Interviewer: How does the starting design, an 89-residue minibinder, sit on adenylate kinase?

Target: MPRLIFLGPPGAGKGTQAERLAAIYHTPKISTGDLLRAEVKAQTPLGCQAKVYMDAGELVPDEVLIGMVKGQLQQSPEQGWILDGFPRTLAQAEALEELLQELGQDYDYVLNLEVPDEVVVARLLARGKEQGRSDDADRSVILKRLEVYRQQTAPLIDFYEAKGRLQRVNGNQPMESVQEHLQALLEGFRRTA

Starting binder: SEEVRALLEEIEDQLDMAYELIKVLMKVGEPEYTNYLMRVYKSLRRMFKEAKRNGASLEELEELKIAVDDLEDMVMNYNAELVEERRRQ

The two are predicted to dock like this:
């Protein structure tokens, strides 16, 4: 079963594509946002630690998130897994490498959904106003977020490309065309009934 | 259905408000907007489940879900930047 890491900017449809693949292969999707919410609700030790930070208005530290990911990767390891939203930084990718070595696991592909900056900007500018109007301040905010995303993601992409695992996928297509491309990349994996 | 349309309009209204607030967050950098936006995400996800139970089609929900997912990614990435900036002091 596949073990996949999804990367992509806002507007790429990353979460939807990950969910569709998870359904096709009966493989769990691991989202750190979903994990945080579930562990806090269940009052696990890690969830209680995360809640302290969240109540203080702070982000949860990487070591807590990595611990939650570890717990998920240890459940049913033969089903594979799909990581969505983690790693987001090179430091997190290096921690994931160490974690997978500790668990005796590996990943098959890093799927980078590529969308041109001008398309991302246009998609995000169209949101948040009923009239659909945008102004220069809104554009400037979105461009700043893309700059930060590219700065954090570039070394992450280089890291995975150097390991020979990066697959670039054109995310500027209809959702079904992106799905067909992803399924073609995964043709060698056995589908479950 | 009238019930599905009302839920989808409420989801769109909350999304529009959330996107305006994230633009404010990114301009002024105040952490309390981040906590507010996280609560909005929880509310939006609950409304999505309710719309699904009431028969909203996947097509009707898919565009809104993409918008919610993008909003979460923007906030999570911005919060990581903000926390890092404070720790460099």

Designer: Every structure here is modeled, so each binding effect is a prediction, not a measurement. Binder helix 3 sets D70, E72, D73 and E81 against the target's positively charged R127, R37, K14, R88 and R145. Helix 1 lies along target G128, D138 and V141.

Interviewer: What's the verdict on the binder mutations D70N/E81F?

Designer: Unfavourable, with much weaker predicted binding. Both remove negative charges, which pair with target R127 and R145. Those losses probably matter, though the variant has no reliable placement to inspect.

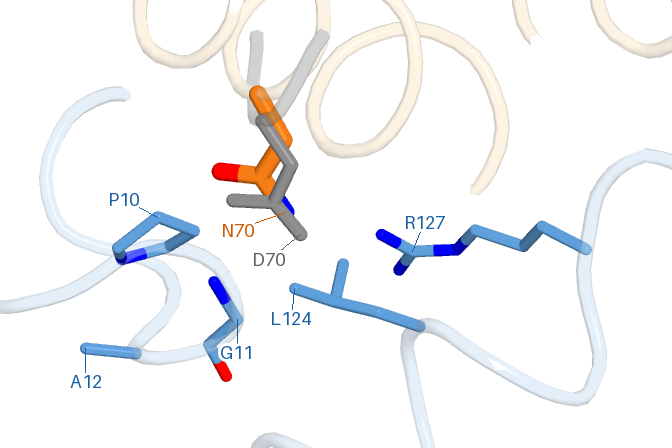
D70N near target P10, G11 and R127, with the old side chain gray, the new orange and target residues blue. Dashes in these pictures mark polar contacts in a single prediction; some don't hold up in repeat predictions, and the text doesn't count them.

Interviewer: Would K23R/E81D be a stronger or weaker candidate?

Designer: Weaker, the prediction suggests. The charges survive, but the new shapes may fit the salt bridges to target D138 and R145 less well. The new contacts are uncertain.

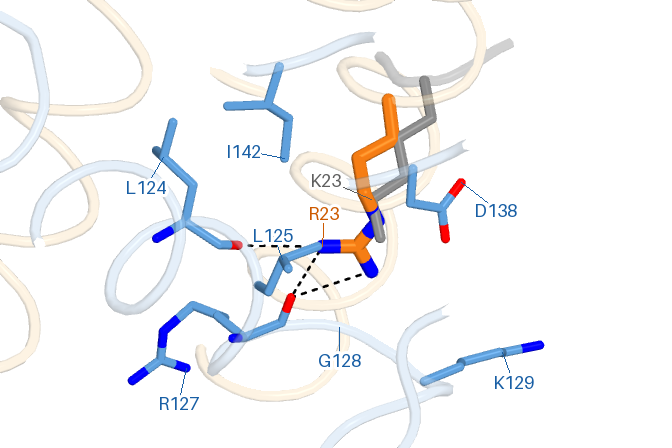
K23R near target D138 and I142.

Interviewer: Does Y19W/E20Y weaken the interaction?

Designer: No, the modeled interaction is essentially unaffected. Binder position 19 trades a hydrogen bond to target R127 for packing against I142, while position 20 leaves target G128. Gains and losses may cancel, and the starting design remains the current lead.

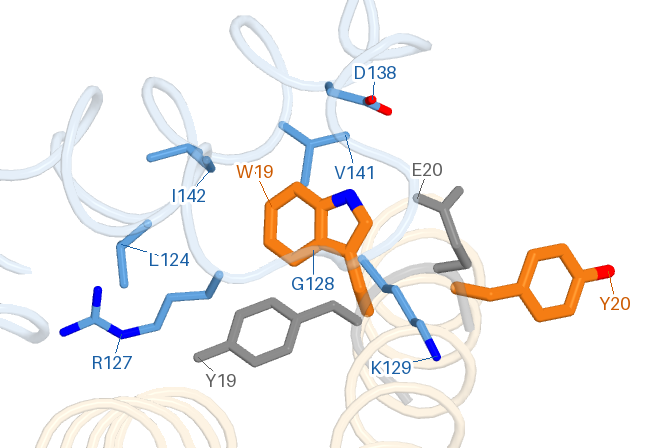
Y19W/E20Y near target R127, G128 and I142.

Interviewer: Does K27I/R45V compromise recognition of the target?

Designer: Yes, predicted recognition suffers. Binder K27 rests against target A137 and V141, and binder R45 beside target R37. Removing that positive pairing sounds helpful, but no dependable arrangement emerges to explain the decline.

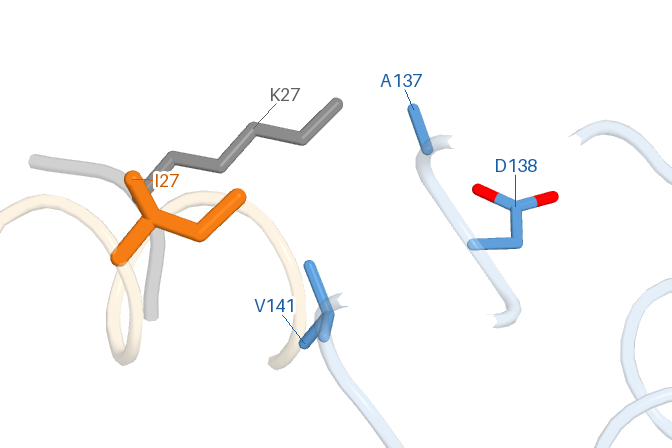
K27I near target A137, D138 and V141.

Interviewer: What verdict would you give N79F/A80E?

Designer: Unfavourable; computed binding goes down. Binder N79 touches target L59, while A80 has no steady partner. The added bulk or charge may fit poorly, but the variant's position is unresolved.

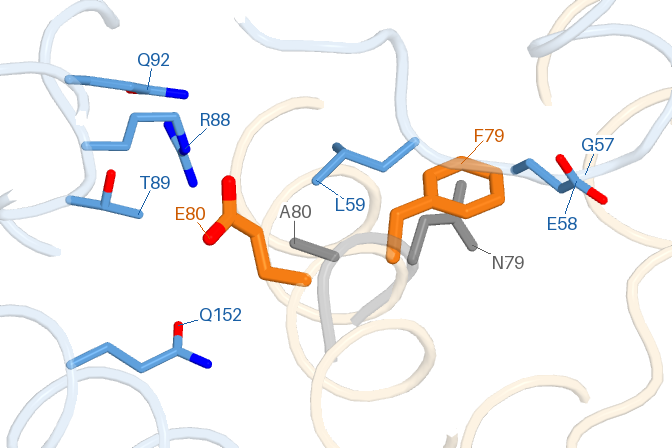
N79F/A80E near target L59, R88 and T89.

Interviewer: What's the verdict on Y33F/V83Y?

Designer: Favourable: predicted binding improves, making this the current lead. Valine reaches only target L59, whereas tyrosine's ring also covers P61 and D62. Binder position 33 has no steady contact either way, though nearby T34 and M38 gain packing. Broader coverage plausibly helps, but neither mutation is isolated.

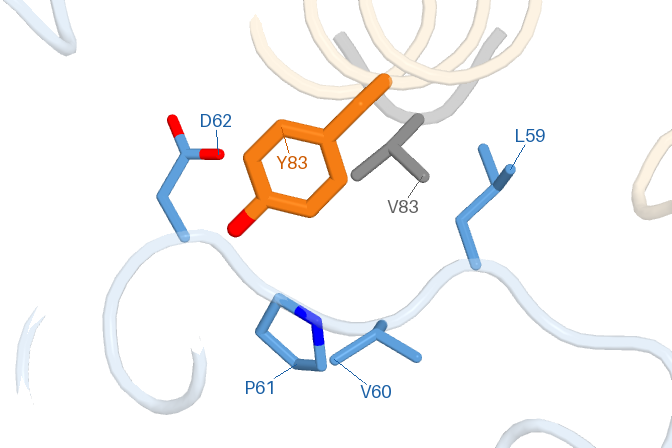
V83Y near target L59, P61 and D62.

Interviewer: Would E62D/M76E make that lead stronger or weaker?

Designer: Weaker, by prediction. Binder D62 keeps the salt bridge to target R20, and E76 adds one to target R88, plus hydrogen bonds to T32 and G33. However, binder T34 and M38 lose packing, and burying a charge may cost more than those bonds repay.

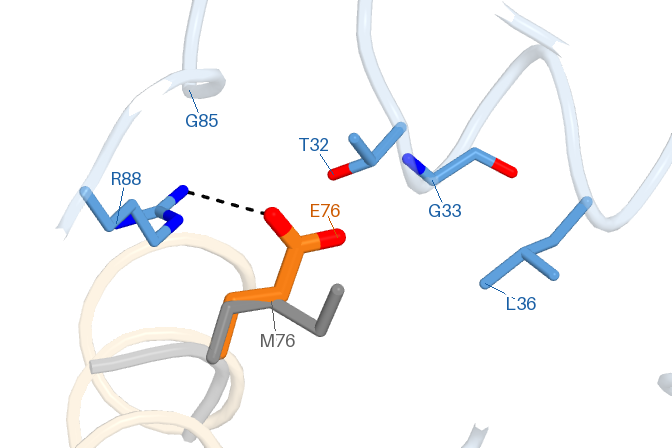
M76E near target T32, G33 and R88.

Interviewer: Does K23N/Y83R weaken the interaction?

Designer: Yes, it is predicted to weaken sharply, with no clear binding arrangement. Binder K23 only grazes the target, so I suspect the loss of tyrosine's ring against target L59 and P61.

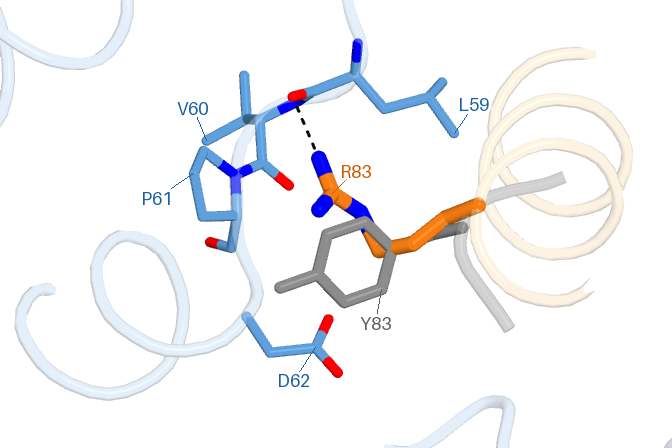
Y83R near target L59, P61 and D62.

Interviewer: Does N35H/N77W compromise recognition?

Designer: Yes, severely, in the model. Binder N35 touches target M54, and N77 hydrogen-bonds to target R88. Tryptophan may be too bulky for that polar spot, although its contacts are unresolved.

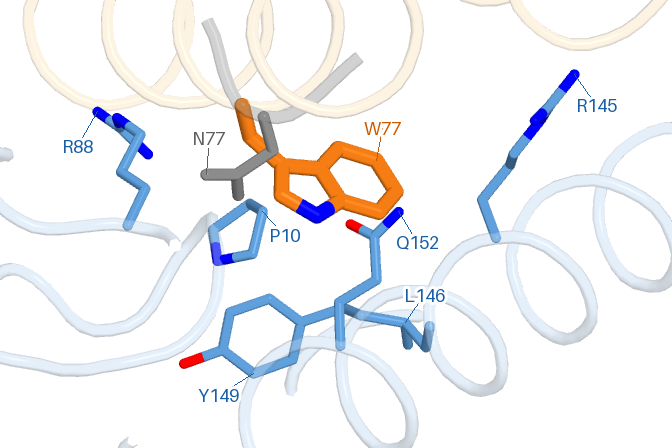
N77W near target P10, R88 and Y149.

Interviewer: What verdict would you give M38Q/D70S?

Designer: Unfavourable; expected binding drops steeply, leaving the placement uncertain. Glutamine is more polar than the methionine lying against target V40 and M54, and serine cannot replace the salt bridge to target R127. Either could contribute.

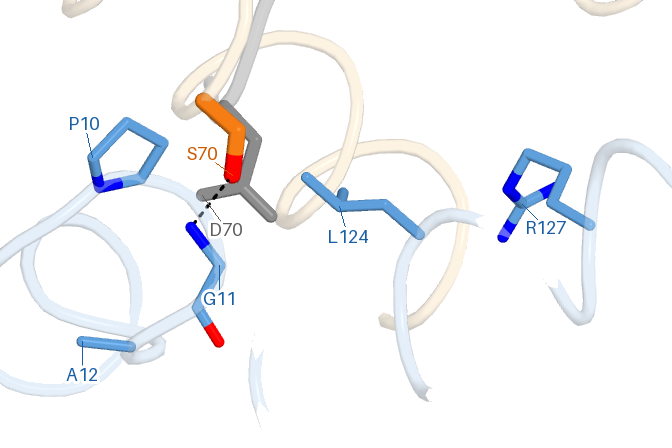
D70S near target G11, L124 and R127.

Interviewer: And the verdict on D70Q/E84T?

Designer: Unfavourable, with far weaker predicted binding and no settled fit. Removing binder E84 might ease repulsion from target D62, but the charge facing target R127 disappears too. Three rounds now suggest D70 matters, each with an accompanying mutation.

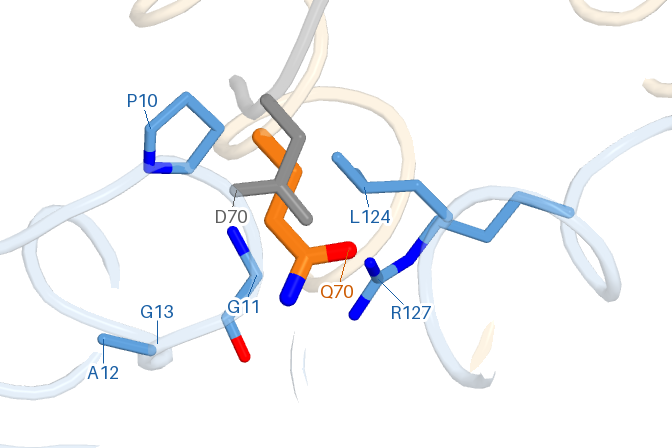
D70Q near target P10, G11 and R127.

Interviewer: Would M76F/R86Q be stronger or weaker?

Designer: Much weaker, the model suggests, without placing it reliably. A rigid ring replaces flexible methionine against target R88, and glutamine gives up the charge paired with target E58. Crowding and lost attraction are both plausible.

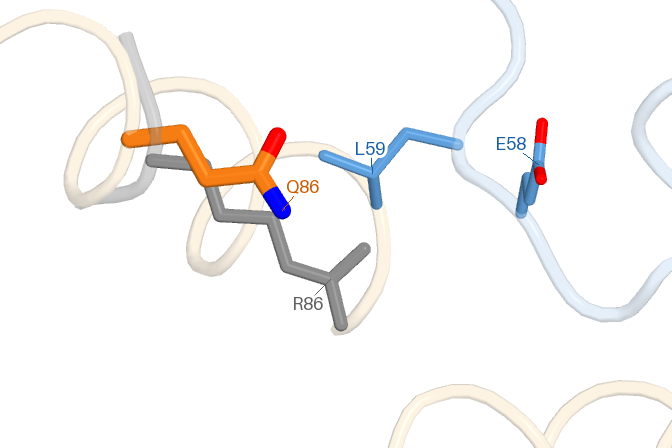
R86Q near target E58 and L59.

Interviewer: Does N77D/Y83V weaken the interaction?

Designer: Yes, the computed interaction weakens. Binder D77 turns a hydrogen bond with target R88 into a salt bridge, but V83 merely brushes target V60 and D62. Lost packing there and at binder T34 and M38 may outweigh the new attraction.

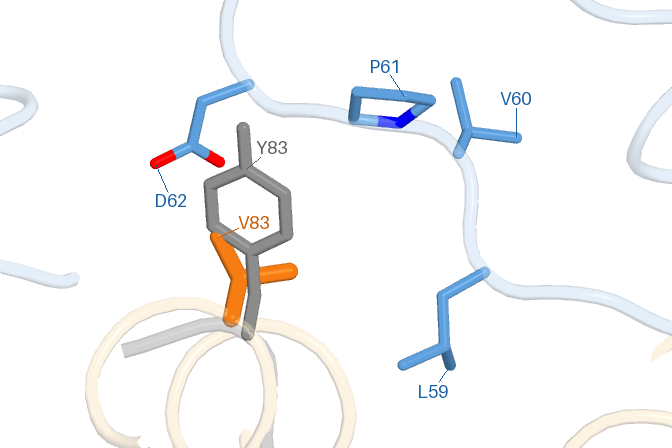
Y83V near target L59, V60, P61 and D62.

Interviewer: Does K65Q/D69H compromise recognition?

Designer: Yes, predicted recognition is badly compromised. Target E19 attracts binder K65 and sits near the like-charged D69. Losing the salt bridge may outweigh any relief, or histidine may fit poorly; the new geometry is too uncertain to say.

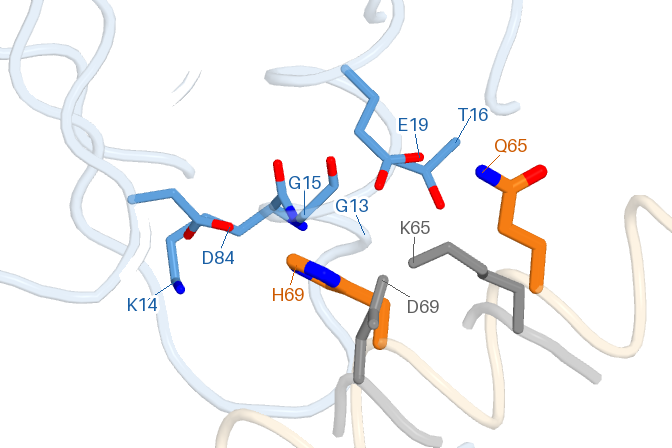
K65Q/D69H near target K14, T16 and E19.

Interviewer: What verdict would you give D13R/E72F?

Designer: Unfavourable; modeled binding falls greatly, with no trustworthy placement. Binder D13 has no steady partner, so losing E72's salt bridge to target R37 is the likelier explanation.

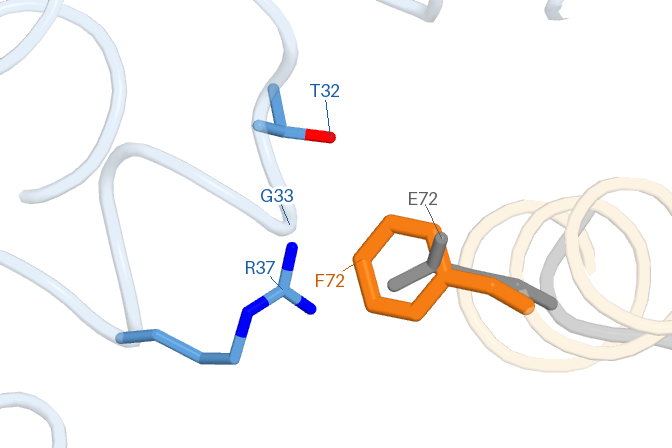
E72F near target T32, G33 and R37.

Interviewer: What's the verdict on N77D/N79H?

Designer: Favourable: predicted binding improves greatly, and this becomes the current lead. Binder D77 forms a salt bridge with target R88 in place of a hydrogen bond. H79 keeps the contact with target L59, adds V60 and hydrogen-bonds to its backbone. The binder also shifts, pairing its E9 with target K41. Since N77D also appears in a losing pair, its value may depend on its companions.

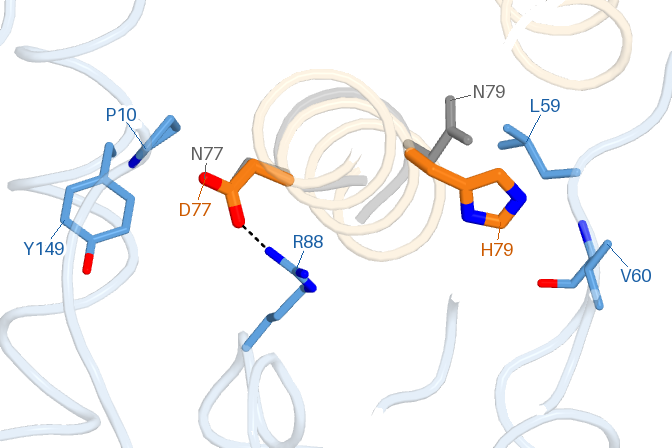
N77D/N79H near target L59, V60 and R88.

Interviewer: Would A80E/E81T make this lead stronger or weaker?

Designer: Far weaker, by prediction, and its contacts are uncertain. Glutamate may crowd the spot where alanine meets target R88, while threonine forfeits the salt bridge to target R145.

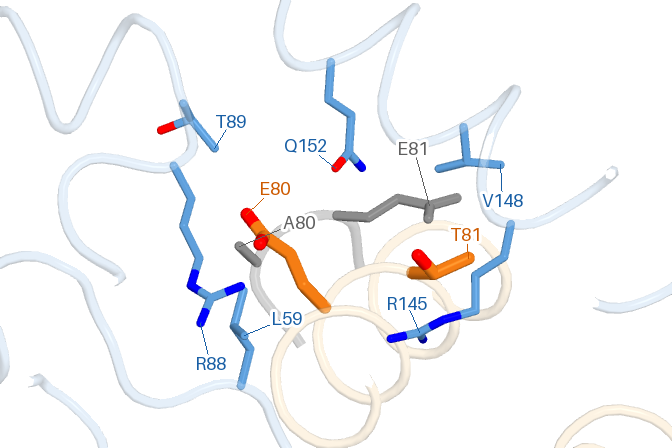
A80E/E81T near target R88, R145 and V148.

Interviewer: Which design comes out best?

Designer: The one carrying Y33F/N77D/N79H/V83Y, predicted to bind far better than the start: SEEVRALLEEIEDQLDMAYELIKVLMKVGEPEFTNYLMRVYKSLRRMFKEAKRNGASLEELEELKIAVDDLEDMVMDYHAELYEERRRQ

Helix 3 keeps its main partners, but the other helices sit differently. Binder M17, L21 and V24 in helix 1 gather around target M54, while F33 and Y36 in helix 2 cover target V141.

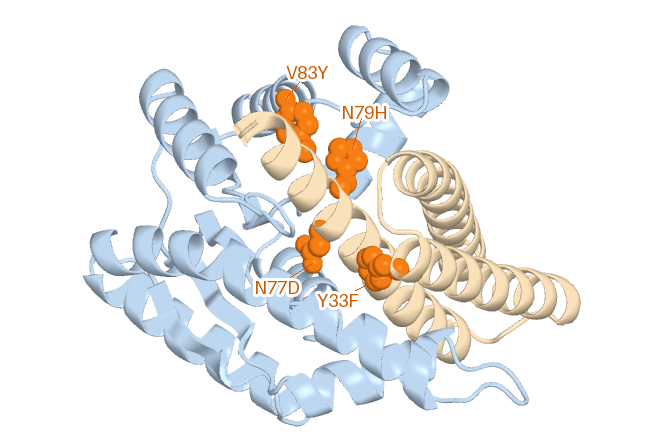
The final complex, with the target pale blue, the binder pale orange and the Y33F/N77D/N79H/V83Y side chains as orange spheres.

Interviewer: So what does this target want from a binder?

Designer: The predictions favor an acidic helix 3 matched to the target's basic residues: binder D70 with R127, E72 with R37, D73 with K14 and R88, D77 with R88, and E81 with R145. Binder K65 supplies the reverse pairing, with target E19.

Against the target's loop from L59 to D62, they favor rings that both pack and hydrogen-bond, namely histidine at binder position 79 and tyrosine at 83. Beside target R88, they favor keeping flexible M76 and small A80.

They disfavor neutralizing binder positions 70, 72 or 81, shortening E81, putting large rings at 76 or 77, and replacing Y83 with valine or arginine. Because every round pairs two mutations, these single-position preferences remain inferences. An extra salt bridge does not guarantee better predicted binding, especially when packing is lost elsewhere.